# Side-chain replacements in a minibinder against a PIN domain nuclease

The target was a PIN domain nuclease from unclassified Betaproteobacteria.

Target sequence: MKVLVDTSVWSEALRRNRPLRGNHAHELAQLIEDGDAAMIGPIRQELLSGIPDISEFLRVKRSIAAFPDEPLDTEDFENGAKCFNTCRARGIQGAHTDFLICAFAMRHGMPILSVDKDFKSYARVLPITLHVIRPH

Starting binder: DEEEEEEIEEEIEKRLKKTRKSLKKAEKDDDSGVDDDEVKELKFAFRVYKKLLRNHKEIKSMDDDDEDDKIKKVERKEQLNQFYFVLQMFLD

A model of the two together, with the target as the first chain:
């Protein structure tokens, strides 16, 4: 079953100068081995927009080129807006990209893998599933 | 191009043999100083190299003139490139 991998996990996996790999990077590797790692355009954009150096931008772009974008529908954007309003009404703030991730994941029944604890907050009010990192 | 694919396949086989040797040495020499995390990384690398080699051989066996094989070949090349991403994450 596919798992939607958010920007924070891709960032961890692509980080250079790291003596030890994090648990999220190991889980991503396992998801890739299983054929279950999913990417969407907003996550790709968010990841690349964080890289001002053109040499590093191109390295990351080439690295993630192997992962196709799952297609978004108009419904995902509309439901993302709904998710944003639902969370705001409960005092939970987040980036519009986060709620697009939530909406896409909800439509596909897809768990979300993230390092970002904000997704735990979203899960309190949105019917999303957070992917649990496997032991080993 | 077939020459590039053969060179890549040979490099993967070389890496597989090296990794297998390292695992056998760790198993034979209990006091080698290789800790559990290093053994886990070696086992993971070995598994990834095996999947890479299998995918390369599978792609090589596909018929470019068969419409079903053309679709499978695209899928396998996609998986192959994803396995290279994994390799880059953990290995030189």
């Amino acid at each position: 079953m596919k798992v939607l991998v958010d920007t924070s996990v891709w960032s961890e996996a692509l980080r250079r100068n790291r003596p030890l790999r994090g648990n999220h990077a190991h889980e991503l590797a396992q998801l890739i081995e299983d054929g279950d790692a999913a990417m969407i355009g907003p996550i790709r954009q968010e990841l690349l927009s964080g890289i001002p150096d053109i040499s590093e931008f191109l390295r990351v772009k080439r690295s993630i080129a192997a992962f196709p974008d799952e297609p978004l529908d108009t419904e995902d954007f509309e439901n993302g807006a709904k998710c944003f309003n639902t969370c705001r009404a409960r005092g939970i703030q987040g980036a519009h990209t986060d709620f697009l991730i939530c909406a896409f994941a909800m439509r596909h029944g897809m768990p979300i893998l993230s390092v970002d604890k904000d997704f735990k907050s979203y899960a309190r009010v949105l019917p999303i599933t957070l992917h649990v990192i496997r032991p080993h | 191009d077939e020459e590039e694919e053969e060179e890549i396949e040979e490099e993967i086989e070389k890496r597989l043999k090296k990794t297998r040797k390292s695992l056998k040495k760790a198993e034979k020499d209990d006091d080698s100083g290789v800790d559990d995390d290093e053994v886990k990384e070696l086992k993971f690398a070995f598994r990834v190299y095996k999947k890479l080699l299998r995918n390369h051989k599978e792609i090589k066996s596909m018929d470019d003139d068969d419409e079903d094989d053309k679709i499978k070949k695209v899928e396998r090349k996609e998986q192959l490139n994803q396995f290279y991403f994994v390799l880059q994450m953990f290995l030189d």

All structures here were predicted, and every binding outcome was computed from them rather than measured.

## 1. Positions 40 and 61

The predicted verdict on K to R at position 40 with S to A at position 61 was improved binding. In the binder's second helix, R40 reached the target's H136, whereas lysine had made no lasting contact. Position 61 stayed off the interface, so arginine's long, flat-ended side chain was the likelier contributor. Both replacements entered the baseline.

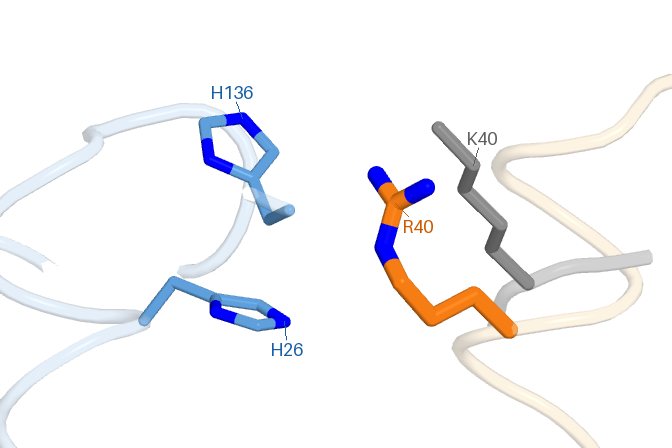
K to R at position 40 near target H26 and H136, with the old side chain gray, the new one orange and target residues blue. Here and below, any dashes link polar atoms that lie close in one sampled model; a bond that most other predictions lack is treated as absent in the text.

## 2. Positions 36 and 44

Following D to R at position 36 and F to L at position 44, the target was predicted to be bound better than by the baseline. R36 only grazed target H136. Also in helix 2, F44 had covered target A29, Q30 and E33, while the smaller L44 sat against H26 and A29. Binder R40 gained hydrogen bonds to N23 and H136, perhaps because the helix settled more snugly. Both replacements were kept.

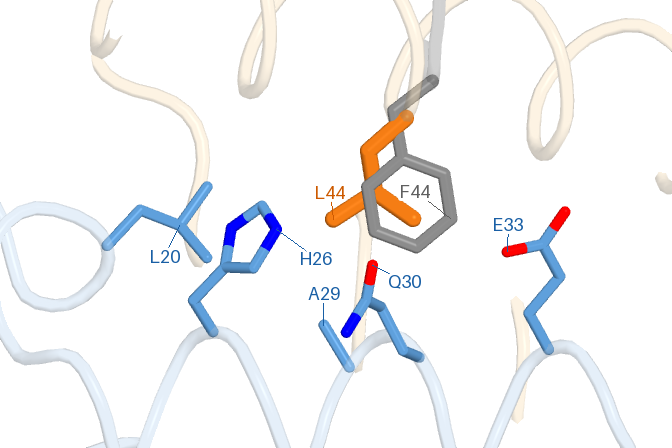
F to L at position 44, with target L20, H26, A29, Q30 and E33.

## 3. Positions 38 and 44

After E to D at position 38 and L to Y at position 44, the modelled binder held the target far more loosely than the baseline did. D38 formed salt bridges with target R18 and R21, and Y44 added contacts with L20 and E33. However, binder R40 lost its bond to N23, and R47 and K51 stopped packing against E33. The bulky ring may have displaced its neighbors. The pair was dropped.

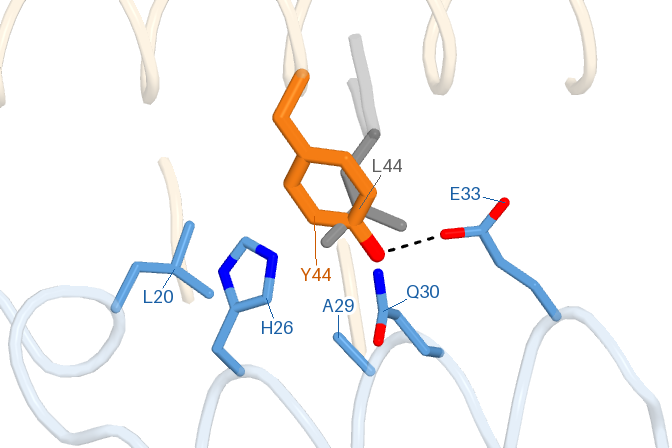
L to Y at position 44, with target L20, H26, A29 and E33.

## 4. Positions 36 and 85

For R to K at position 36 with F to K at position 85, the computed verdict was strongly unfavorable. No reliable binding pose emerged, and neither replacement was kept. F85, in the binder's third helix, had nestled among target W10, L14, I32, S63 and F67. Putting a charge into that mostly nonpolar pocket was the likely problem.

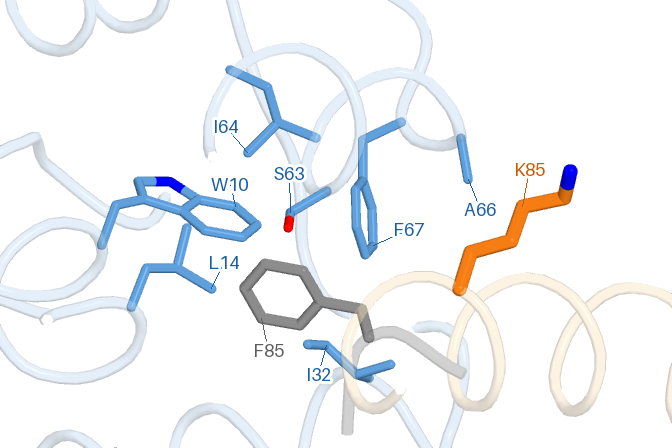
F to K at position 85, with target W10, L14, I32 and F67.

## 5. Positions 47 and 85

R to K at position 47 with F to A at position 85 was expected to weaken binding greatly. K47 preserved the salt bridge to target E33, but A85 reached only F67, and binder M89 lost P19 and A29. A lone methyl group probably left the pocket too empty. The baseline stayed.

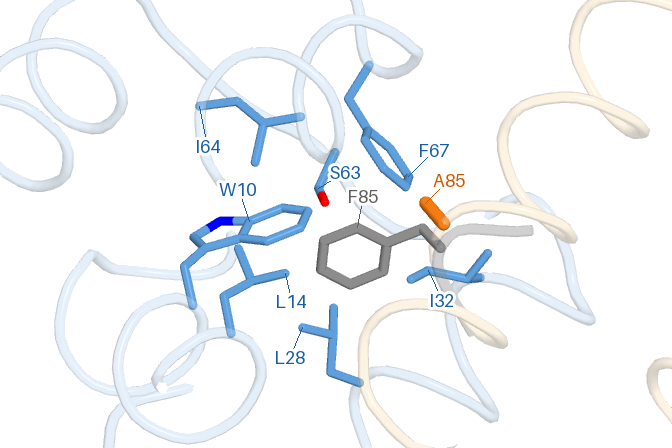
F to A at position 85, with target W10, L14, I32 and F67.

## 6. Position 85

The predicted verdict on F to V at position 85 alone was essentially unchanged binding. Valine kept target S63 and F67 while giving up W10, L14 and I32. The contacts did not explain why this cost so little, though a branched nonpolar group may cover enough of the pocket. F85 was retained.

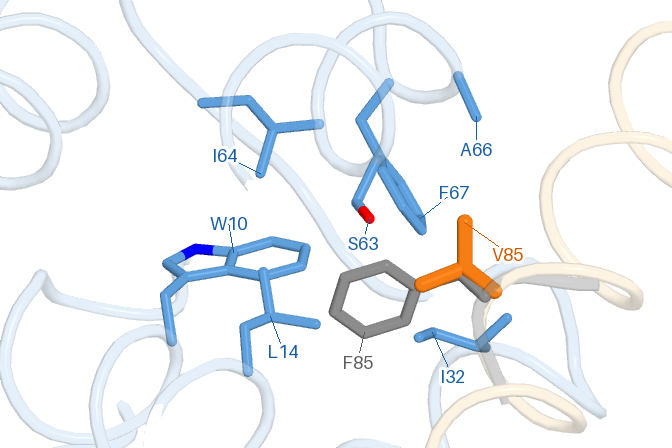
F to V at position 85, with target W10, L14, I32, S63 and F67.

## 7. Positions 44 and 89

Following L to E at position 44 and M to L at position 89, predicted binding was far worse than the baseline's. E44 hydrogen-bonded to target H26 but left A29 and brought a negative charge close to E33, which probably repelled it. In helix 3, L89 kept A13 and made a backbone hydrogen bond to R21, but lost methionine's contacts with P19, L20 and A29. Either could have hurt, and both were discarded.

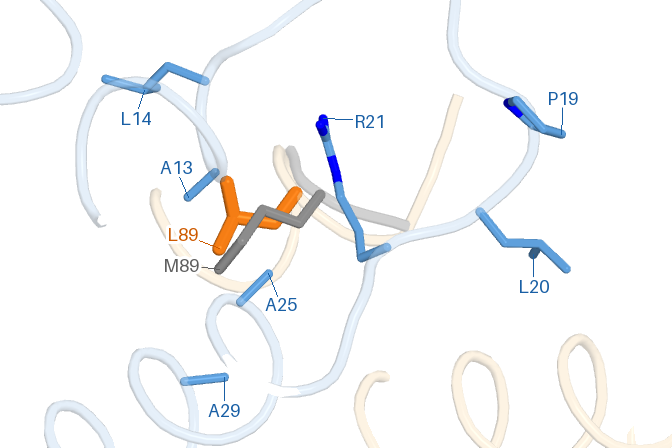
M to L at position 89, with target A13, P19, L20, R21 and A29.

## 8. Position 78

After E to R at position 78, the modelled binder held on about as tightly as the baseline. Both side chains leaned from helix 3 against target P68, suggesting that this contact depended on their hydrocarbon stems more than their charge. E78 stayed.

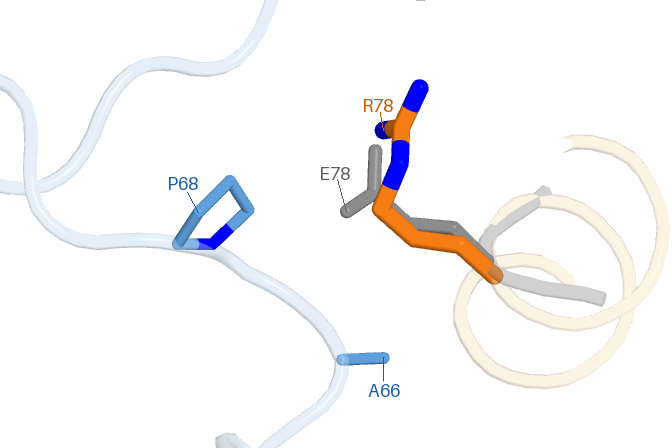
E to R at position 78, with target A66 and P68.

## 9. Positions 85 and 91

For F to M at position 85 with L to T at position 91, the computed verdict was neutral. Flexible, nonpolar methionine reproduced the ring's contacts with target W10, L14, S63 and F67, missing only I32. T91, near the binder's end, merely brushed R16. Neither was adopted.

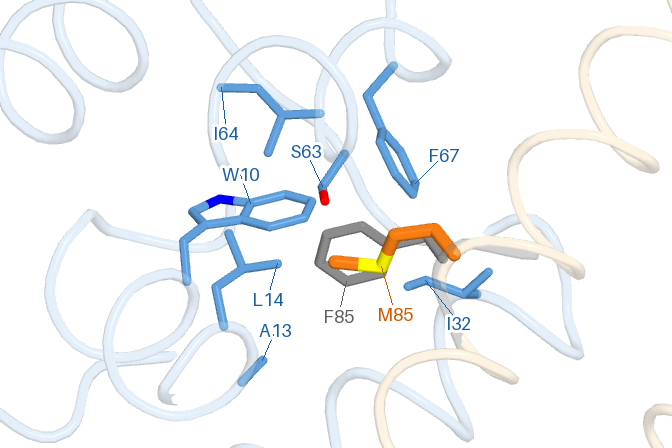
F to M at position 85, with target W10, L14, I32, S63 and F67.

## 10. Positions 47 and 89

R to M at position 47 with M to I at position 89 was expected to weaken binding. M47 still lay against target E33 but could not form a salt bridge. I89 touched A13 and L14 and bonded to R21 through the backbone, yet lost P19, L20 and A29. Lost charge pairing, shorter reach or both could have been responsible. The baseline stood.

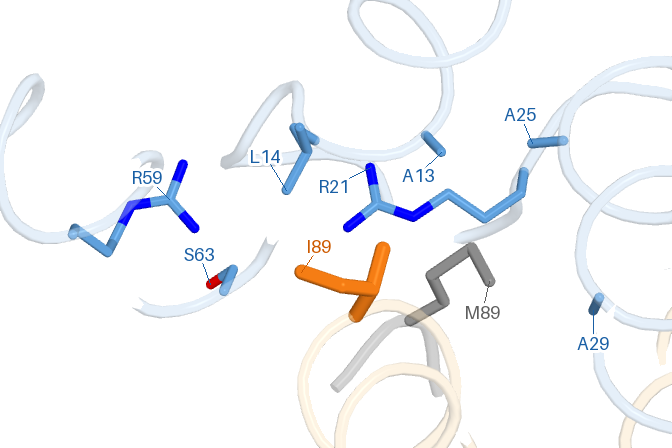
M to I at position 89, with target A13, L14, R21 and A29.

## 11. Positions 85 and 86

The predicted verdict on F to M at position 85 with V to N at position 86 was sharply reduced binding. The model could not place this binder with confidence, and it was dropped. Since M85 had been tolerated in design 9, suspicion fell on N86, which put a polar amide where valine had met the target's nonpolar A29 and I32.

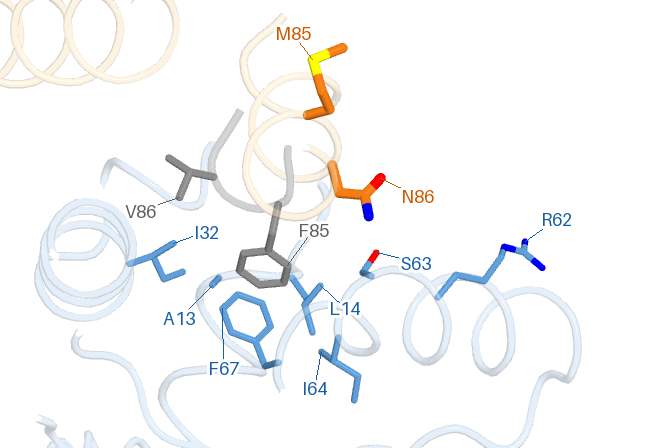
F to M at position 85 and V to N at position 86, overlaid on the baseline's pose, with target A13, L14, I32 and F67.

## 12. Positions 38 and 88

Following E to D at position 38 and Q to E at position 88, the target was predicted to be bound about as well as by the baseline. D38 again paired with target R18 and R21, and E88 hydrogen-bonded to S63. Such polar contacts may barely repay the cost of shedding water. Neither was kept, but the result pointed to Y44 as the trouble in design 3.

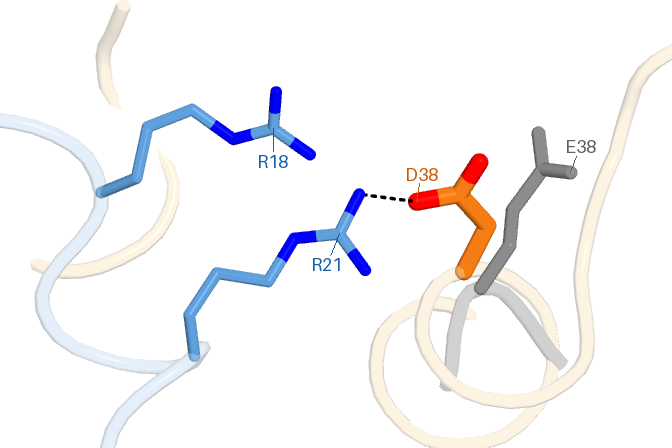
E to D at position 38, with target R18 and R21.

## 13. Positions 37 and 47

After D to Q at position 37 and R to H at position 47, the modelled binder held on more loosely than the baseline. Q37 traded a salt bridge with target R21 for a hydrogen bond to the L20 backbone, and binder E41 also lost its bridge to R21. The shorter H47 hardly reached E33. Charge pairing thus faded at two sites, either of which might have mattered. Both replacements were rejected.

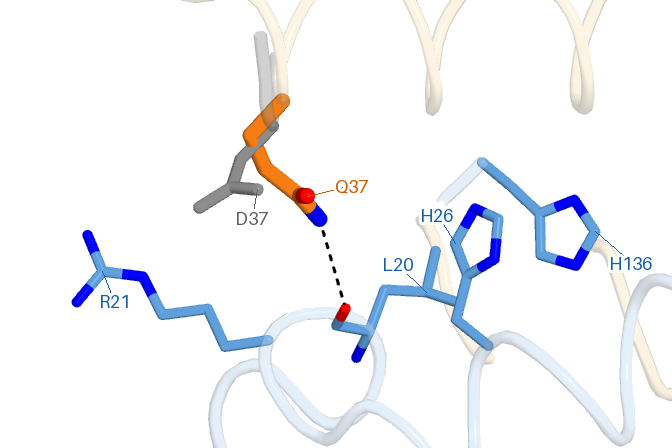
D to Q at position 37, with target L20 and R21.

## 14. Position 92

For D to S at position 92, the computed verdict was favorable. Aspartate at the binder's C-terminus had made no consistent contact, whereas serine rested against target P19, and binder L44 picked up L20. A small uncharged residue was plausibly easier to seat beside proline. S92 joined the baseline.

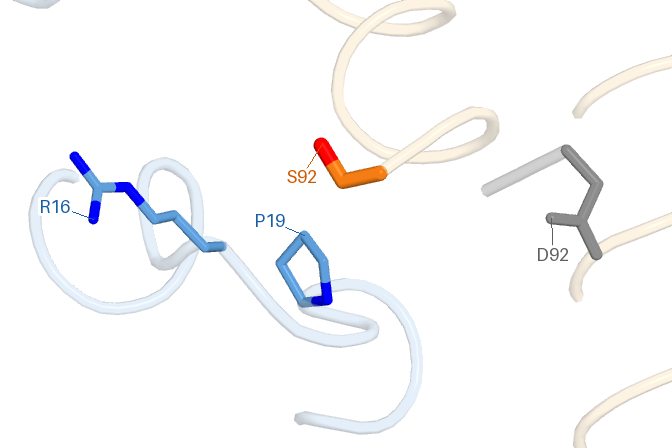
D to S at position 92, with the earlier binder overlaid on this design's pose, near target R16 and P19.

## 15. Position 44

L to Q at position 44 was expected to weaken binding greatly. Glutamine hydrogen-bonded to target H26 and kept A29 but lost L20, while binder D35 and D37 lost their salt bridges to R21. Because Q44 was uncharged, repulsion was probably not the whole story in design 7: this spot seemed to prefer a compact nonpolar side chain. L44 stayed.

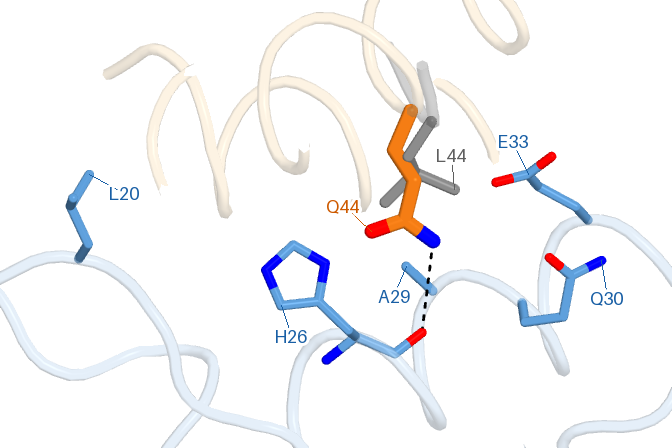
L to Q at position 44, with target L20, H26 and A29.

## 16. Positions 41 and 83

The predicted verdict on E to Q at position 41 with F to Y at position 83 was little change in binding. Q41 kept target L20 but gave up the salt bridge to R21, perhaps cushioned by the binder's nearby D35 and D37. F83 had lain against E33, while Y83 only skimmed I32 and E33. Neither was carried forward.

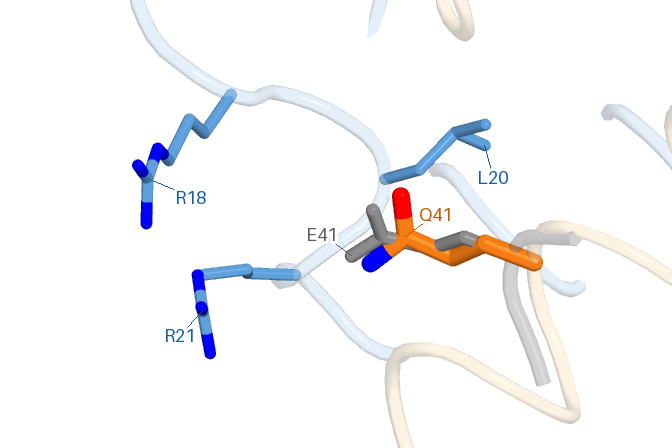
E to Q at position 41, with target R18, L20 and R21.

## 17. Position 85

Following F to V at position 85, now alongside S92, predicted binding was about as good as the baseline's. Valine again touched only target S63 and F67, while binder M89 traded A29 for L28. As in design 6, the pocket appeared to tolerate partial filling. F85 remained.

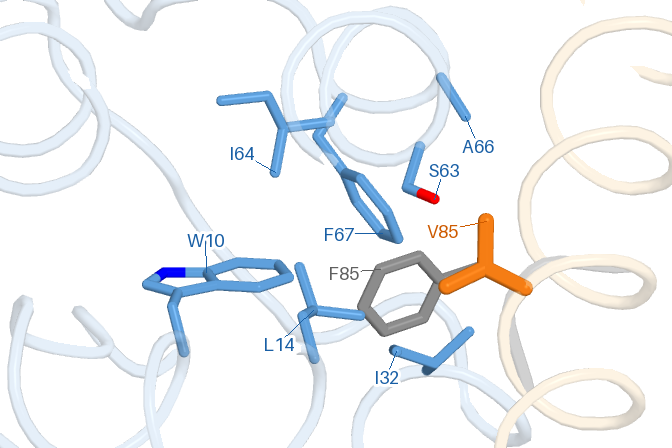
F to V at position 85, with target W10, L14, I32, S63 and F67.

## What the predictions favored

Design 14 was the best overall, with a confidently modelled interface and far better predicted binding than the start. It carried R36, R40, L44, A61 and S92.

Final binder: DEEEEEEIEEEIEKRLKKTRKSLKKAEKDDDSGVDRDEVRELKLAFRVYKKLLRNHKEIKAMDDDDEDDKIKKVERKEQLNQFYFVLQMFLS

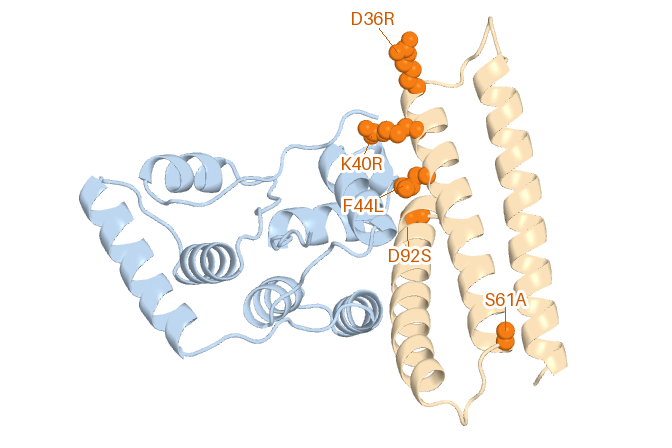
The final complex, with the target pale blue, the binder pale orange and side chains that differ from the start as orange spheres.

On the binder's third helix, the predictions favored a nonpolar residue at position 85, facing the pocket of target W10, L14, I32 and F67. F, V and M all served, whereas designs containing A or K fared much worse. They also favored nonpolar V86 against A29 and I32, and the long M89 spanning A13, P19, L20 and A29, although those two were only changed alongside other positions. At the tail, serine was preferred to aspartate beside P19.

On the second helix, they favored compact, nonpolar L44 against target L20 and A29, with Y, E and Q best avoided despite their extra hydrogen bonds. Around it, the favored arrangement had R40 reaching N23, H26 and H136, a positive residue at 47 facing E33, and acidic residues such as D35 and D37 near R21. Reversing the charge at 78 or adding polar contacts at 38 and 88 brought no predicted gain.